Q: What are the two sequences?

A: The target is a CheY-like chemotaxis protein from Actinoplanes: MAVLLIAEDDEDIAAVLTRVCRRAGVTVLRAPDGQAAFEMLEEQHPDALLTDLGMPRMDGWELIRKVRAHPEMSDMPVAILSGQITPGDPRAAELACAVLLKPCPNDRLVTAIQELLSHEHDQTCTG

The starting design is a 64-residue minibinder: QDVIEFIRKTIAENPDHPEEGLDLLWVLNEVDDEAALGDSDEELEILMEMAIRKFRRYFLGDDQ

Folding the sequences together gives this model.
């Protein structure tokens, strides 16, 4: 069974995401900020990361950059969930496999997670 | 239903909290989805309480 790590600092939104992503047939782990998420990535080796951008201490951009710079995690499938990112943002195109806009319809979120997990290493995720 | 529409209108009229507004809209969308499924009054109530709590915190200035 695939394991998805969700990095989201809002407990209510994390609960909503967990509920919806479980419909994609995955085990869900949650981290409340980018630092905790990075530690969990190193310790638990989830199959994919879904991250919000606006988190305290380490934001989602910094998290993704650290993942892409890490020699053993640089090809981790990553989806961004954000309300403020412009479609076609070059940082997202370079660093992330998918961008989901808040609020995200449940069916779109499930489909995106299934696609994220079904891609082995997506060449478009690396700059 | 009428409470949900009031909250949606209040979010649209108060753009000073764009990130908080988007999060609240997402919870409201989950309320609508759960109501349409109609299979758990308990889950619907939990989502409604979540929506009201976020509304009070973000738009009425309740701290904590």
């Amino acid at each position: 069974m695939a394991v998805l790590l969700i990095a989201e600092d809002d407990e209510d939104i994390a609960a909503v995401l967990t509920r919806v992503c479980r419909r994609a047939g995955v085990t869900v782990l949650r981290a409340p900020d980018g630092q905790a998420a990075f530690e969990m990535l190193e310790e638990q080796h989830p199959d994919a990361l879904l991250t919000d951008l606006g988190m305290p201490r380490m934001d989602g951009w910094e998290l993704i950059r650290k993942v892409r710079a890490h020699p053993e995690m640089s090809d981790m499938p990553v989806a961004i969930l954000s309300g403020q990112i412009t479609p076609g943002d070059p940082r997202a195109a370079e660093l992330a496999c998918a961008v989901l806009l808040k609020p995200c319809p449940n069916d779109r979120l499930v489909t995106a997670i299934q696609e994220l997990l079904s891609h082995e290493h997506d060449q478009t995720c690396t700059g | 239903q009428d409470v949900i529409e009031f909250i949606r209108k209040t979010i649209a009229e108060n753009p000073d909290h764009p990130e908080e507004g988007l999060d609240l809209l997402w919870v409201l969308n989950e309320v609508d989805d759960e109501a349409a499924l109609g299979d758990s009054d308990e889950e619907l109530e939990i989502l409604m309480e979540m929506a009201i709590r976020k509304f009070r915190r973000y738009f009425l200035g309740d701290d904590q």

Q: Where does it sit?

A: The binder's second and third helices cover target helix residues from Asp12 to Arg23, plus Asn106, strand residue Leu81, and loop residues including Asp10, Gly83 and Lys102 to Pro105. Every structure and binding change here is calculated by a model, not measured.

Q: What does E30D/E34I do to the binder?

A: In helix 2, Glu30 lies against target Val16 and hydrogen-bonds to Asn106, while Glu34 forms a salt bridge with target Arg19. Predicted affinity is lower, and the variant has no reliable pose. Shorter reach or lost charge could be responsible.

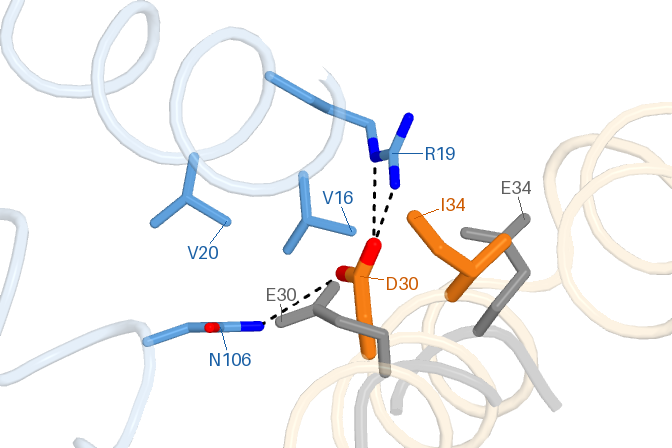
E30D/E34I near target Val16, Arg19 and Asn106, with old side chains gray, new ones orange and target residues blue. Throughout, dashed lines are the polar contacts of just the one model drawn; only those that persist from model to model count as bonds in the text.

Q: And E43L?

A: Glu43, in helix 3, also pairs with target Arg19. The mutation is predicted to be damaging. Where the binder sits becomes uncertain, perhaps because leucine cannot balance that arginine's charge.

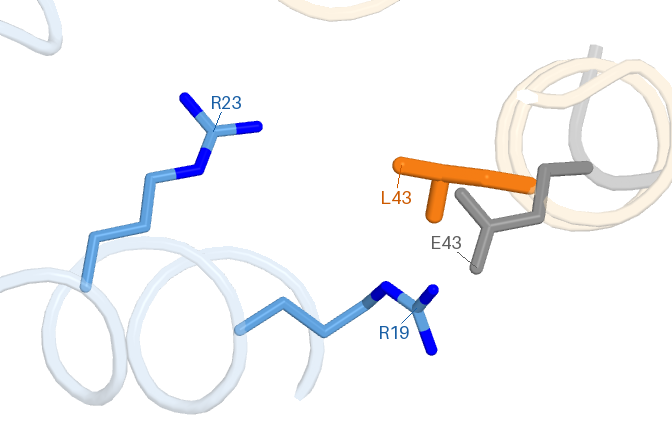
E43L with target Arg19 and Arg23.

Q: What about K54R?

A: Lys54, in helix 3, forms salt bridges with target Asp10 and Asp12. Predicted affinity is higher, making this the running best. Arginine keeps those bridges and also reaches target Ile13, probably thanks to its longer, broader side chain.

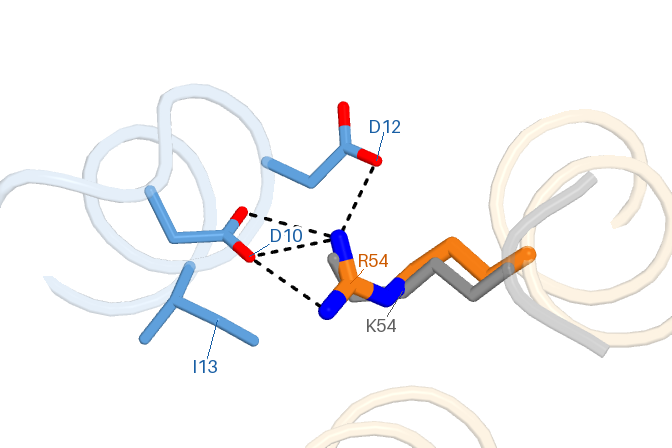
K54R with target Asp10, Asp12 and Ile13.

Q: How does V27I fare?

A: Val27, in helix 2, only grazes target Ile13 and Val16. The mutation is predicted to be tolerated, with no clear gain, and is not kept. Isoleucine rests on Ile13 and binder Glu34 pairs with target Arg23, apparently to little effect.

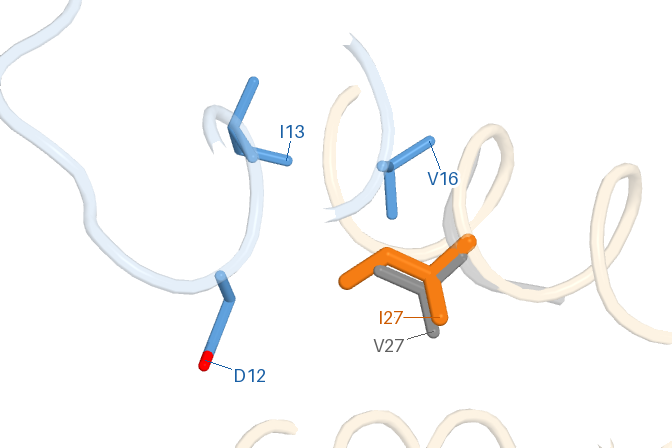
V27I with target Asp12, Ile13 and Val16.

Q: What happens with D23N/N29S?

A: In helix 2, Asp23 touches target Ile13 and pairs with Lys102, despite lying near the like-charged Asp10. Asn29 brushes target Pro103. The variant has lower predicted affinity. Ser29 makes no lasting contact, and Asn23 only hydrogen-bonds to Lys102, so the salt bridge may outweigh the repulsion.

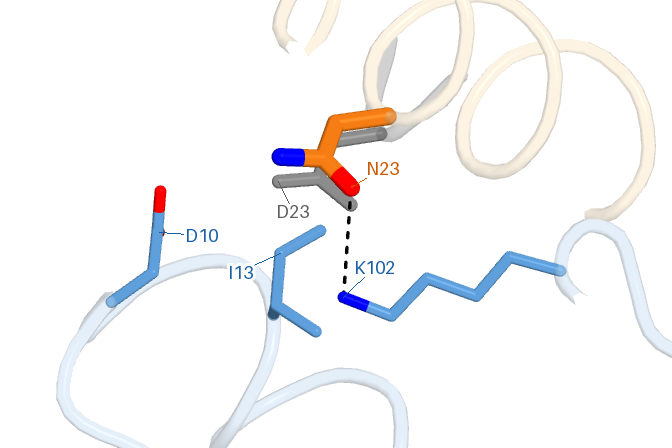
D23N with target Asp10, Ile13 and Lys102.

Q: And V27A?

A: This replaces the valine grazing target Ile13 and Val16. Predicted affinity is far lower, with no dependable pose. Such light contacts hardly explain that; the position may need at least valine's bulk to support the surrounding packing.

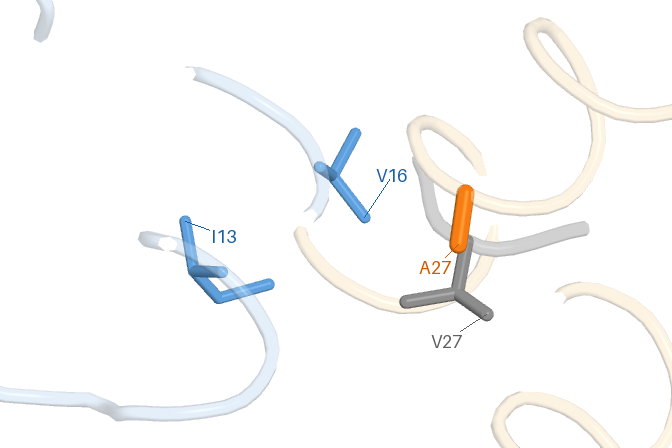
V27A with target Ile13 and Val16.

Q: What about E30R/E34D?

A: Glu30 contacts target Val16 and Asn106, while Glu34 has no stable partner in the running best. The pair is predicted to be severely damaging. The model cannot place the binder confidently; plausibly, Arg30 is repelled by target Arg19 and Arg23.

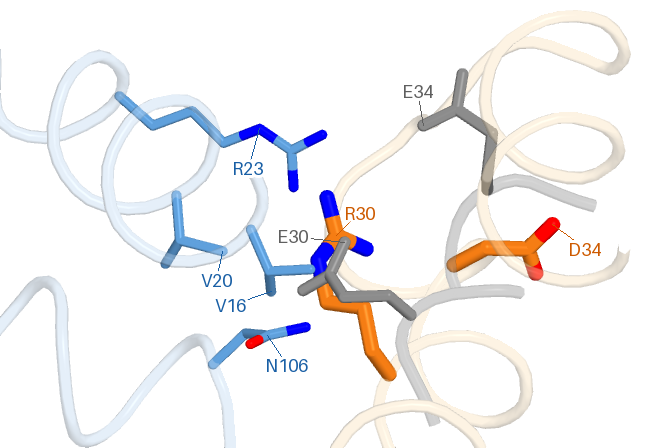
E30R/E34D with target Val16, Val20, Arg23 and Asn106.

Q: How does W26M/L37M do?

A: Both are in helix 2. Trp26 lies against target Leu17, Leu81 and Lys102 to Cys104, hydrogen-bonding to the Cys104 backbone; Leu37 has no regular contact. Predicted affinity is much higher, and both mutations join the running best. Met26 touches target Pro103 and Cys104, Met37 skims Arg23, and binder Leu25 gains Pro103. Flexible methionine may let the helix seat better, though neither mutation is tested alone.

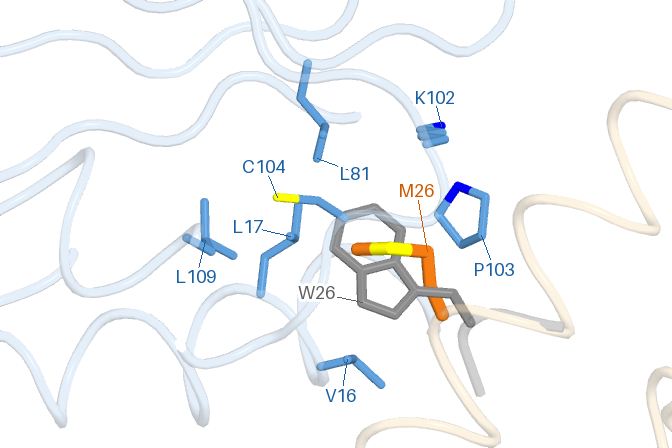
W26M with target Leu17, Leu81, Lys102, Pro103 and Cys104.

Q: And D23K/L25V?

A: Asp23 pairs with target Lys102, and Leu25, also in helix 2, rests on Pro103. Predicted affinity is far lower. Val25 still touches Pro103, but Lys23 pairs with target Asp10 instead, and binder Asp33 and Arg53 lose their bridges to target Arg23 and Asp12. The reversed charge may disturb the wider network.

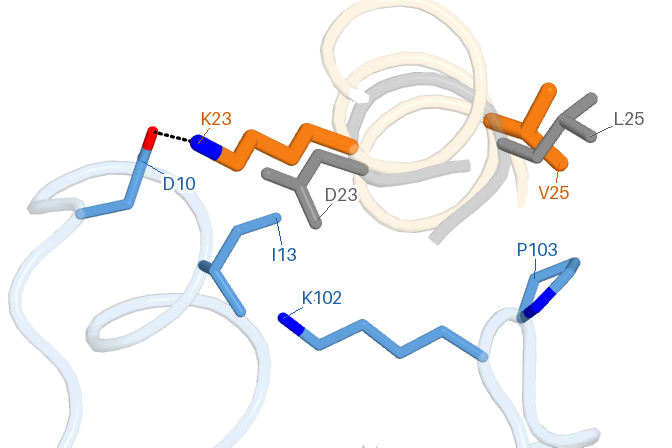
D23K/L25V with target Asp10, Ile13, Lys102 and Pro103.

Q: What does L22Q do?

A: Leu22, in helix 2, lies against target Gly83 and Lys102. Predicted affinity is essentially unchanged, so leucine stays. Glutamine adds target Pro103 and a hydrogen bond to the Gly83 backbone, perhaps just offsetting the lost hydrophobicity.

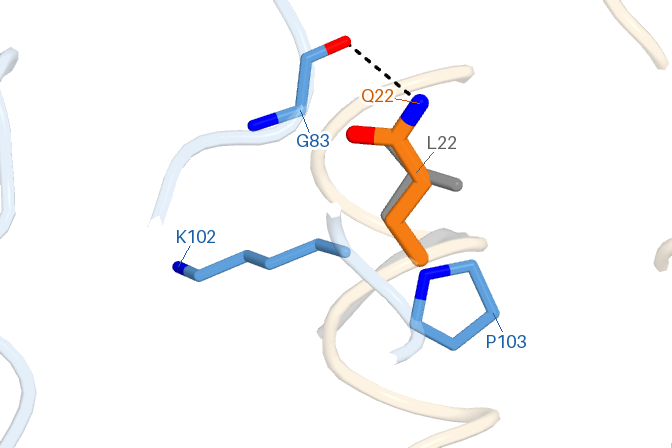
L22Q with target Gly83, Lys102 and Pro103.

Q: And L22Y/D23W?

A: Leu22 touches target Gly83 and Lys102, and Asp23 bridges to that lysine. The variant is predicted to be damaging. Tyr22 hydrogen-bonds to the target Cys104 backbone and Trp23 reaches Leu17 and Leu81, but the pose shifts, taking binder Leu25 and Met26 off target Pro103. The rings probably crowd the site.

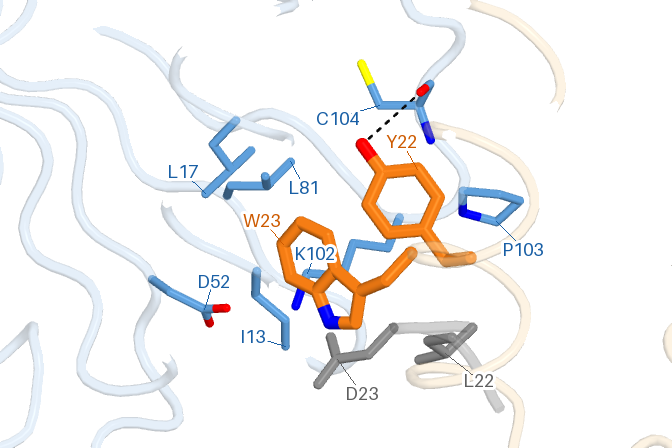
L22Y/D23W with target Ile13, Leu17, Leu81, Lys102 and Cys104.

Q: What about L22K/D63P?

A: Leu22 again starts against target Gly83 and Lys102; Asp63, in the binder's tail, has no steady contact. The pair is predicted to be advantageous and enters the running best. Lys22 hydrogen-bonds to the Gly83 backbone and adds Pro103, binder Glu19 gains Gly83, and Pro63 stays clear. Glutamine makes the same contacts as Lys22 without benefit, so charge or the tail may matter.

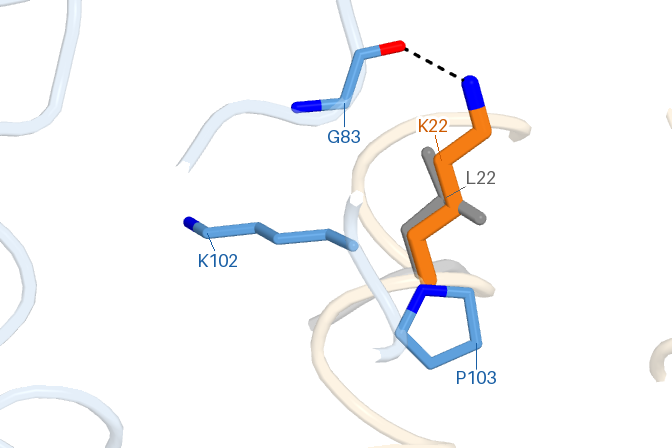
L22K with target Gly83, Lys102 and Pro103.

Q: How does M50R/R54Y fare?

A: In helix 3, Met50 rests on target Asp12, while Arg54 bridges to Asp10 and Asp12. The variant's predicted affinity is much lower. Arg50 pairs with Asp12, but Tyr54 only leans on target Asp10 and Ile13. Leaving Asp10 without its positive partner is a likely cost.

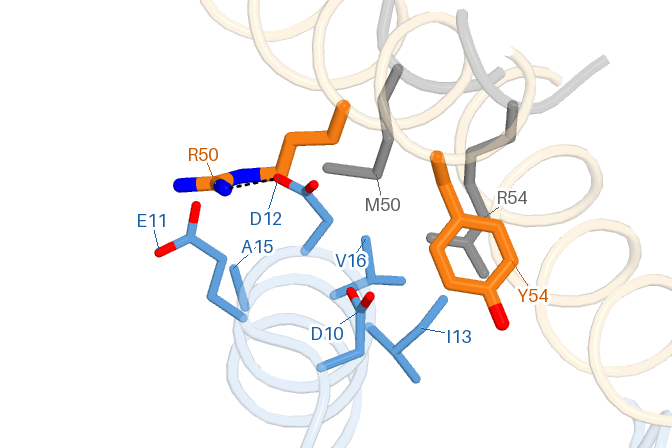
M50R/R54Y with target Asp10, Asp12, Ile13 and Ala15.

Q: And K22Q/N29Y?

A: Lys22 hydrogen-bonds to the target Gly83 backbone, and Asn29 skims Pro103 to Asn106. Together the mutations are predicted to be very damaging. Gln22 keeps lysine's contacts and Tyr29 lies along target Pro103 to Pro105, but binder Glu19 leaves target Gly83 and Gln84. Tyrosine's bulk or the lost charge may unsettle this end.

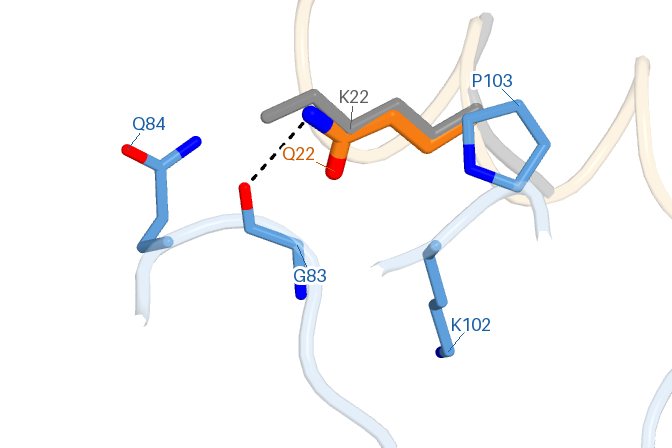
K22Q with target Gly83, Gln84, Lys102 and Pro103.

Q: What happens with E19N/E30Q?

A: Glu19, in helix 2, touches target Gly83 and Gln84. Glu30 now bridges to target Arg19 and Arg23, besides contacting Val16 and Asn106. Predicted affinity is lower. Asn19 retains only Gln84, and Gln30 keeps Val16 and Asn106 but loses the bridges, suggesting that charge matters there.

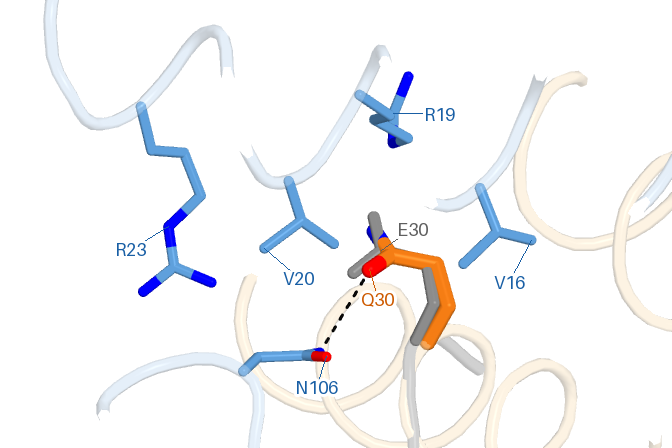
E30Q with target Val16, Arg19, Arg23 and Asn106.

Q: And M50H?

A: Met50 lies against target Asp12. Histidine is predicted to be damaging. It hydrogen-bonds to Asp12, but neighbouring contacts rearrange, and binder Leu47 and Asp33 lose target Arg19 and Arg23 respectively. A rigid polar ring may fit less comfortably than methionine.

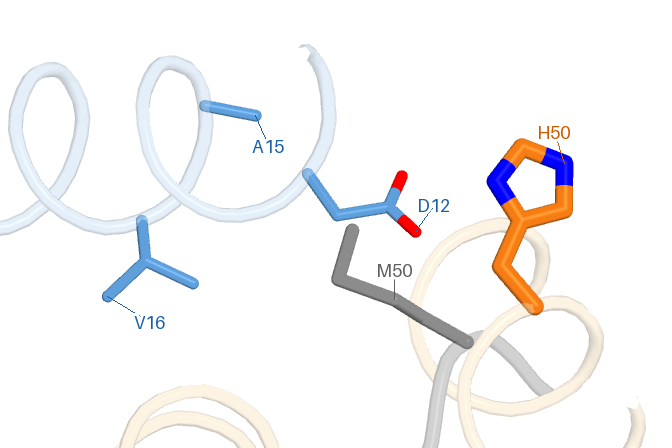
M50H with target Asp12, Ala15 and Val16.

Q: What does V27I do in the present running best?

A: Val27 still only brushes target Ile13 and Val16. Predicted affinity is about level, so valine stays. Isoleucine settles on Ile13 while binder Arg54 loses that contact, possibly an even trade.

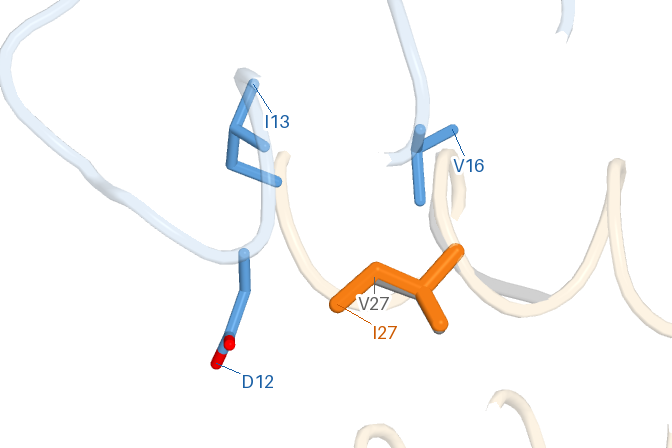
V27I with target Asp12, Ile13 and Val16.

Q: And D23L/L25D?

A: Asp23 pairs with target Lys102 and touches Ile13; Leu25 rests on Pro103. Predicted affinity is far lower. Leu23 keeps only Ile13, Asp25 makes no lasting contact, and binder Lys22 loses its hydrogen bond to target Gly83. The binder seems to lose its hold on the target's loops.

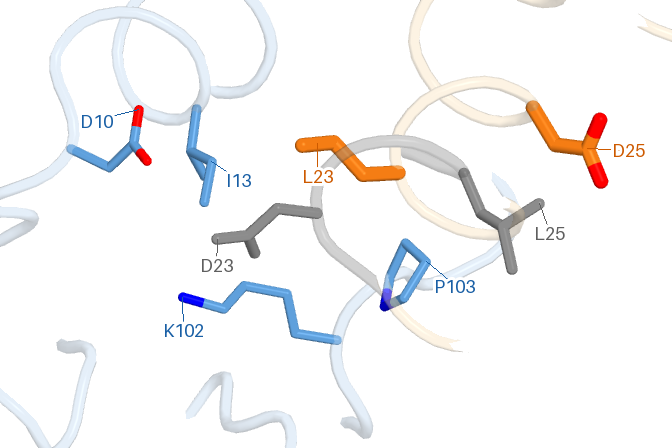
D23L/L25D with target Asp10, Ile13, Lys102 and Pro103.

Q: Which design is best overall?

A: The one carrying L22K/W26M/L37M/K54R/D63P, with a confidently modelled interface and much higher predicted affinity than the start: QDVIEFIRKTIAENPDHPEEGKDLLMVLNEVDDEAAMGDSDEELEILMEMAIRRFRRYFLGDPQ

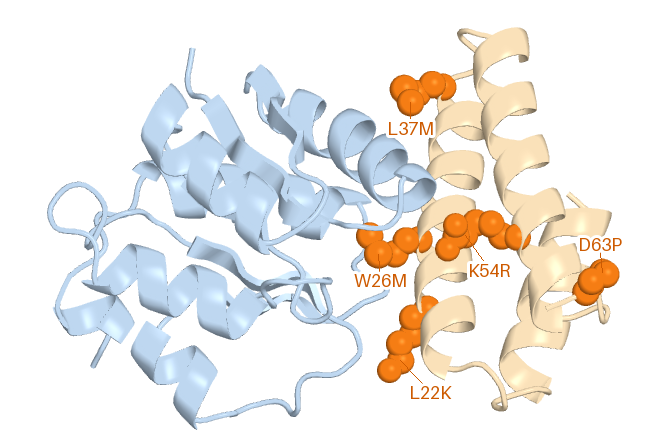
The final complex, with the target pale blue, the binder pale orange and side chains that differ from the start as orange spheres.

Q: What does this target want from a binder?

A: The predictions favor a flexible hydrophobic centre bordered by complementary charges. Binder Met26 lies against target Leu17, Leu81, Lys102 and Pro103, flanked by Leu25 and by valine or isoleucine at 27. Binder Lys22 reaches the target Gly83 backbone, and Asp23 pairs with target Lys102. Acids at binder positions 30, 33, 34 and 43 meet target Arg19 and Arg23, while binder Arg53 and Arg54, beside Met50, serve the target's acidic Asp10 and Asp12 patch.

The predictions disfavor alanine at 27, histidine at 50 and leucine at 43. With less certainty, since those mutations come in pairs, they also argue against removing or reversing the charges at 23, 30 and 54, and against bulky rings at 22, 23 and 29.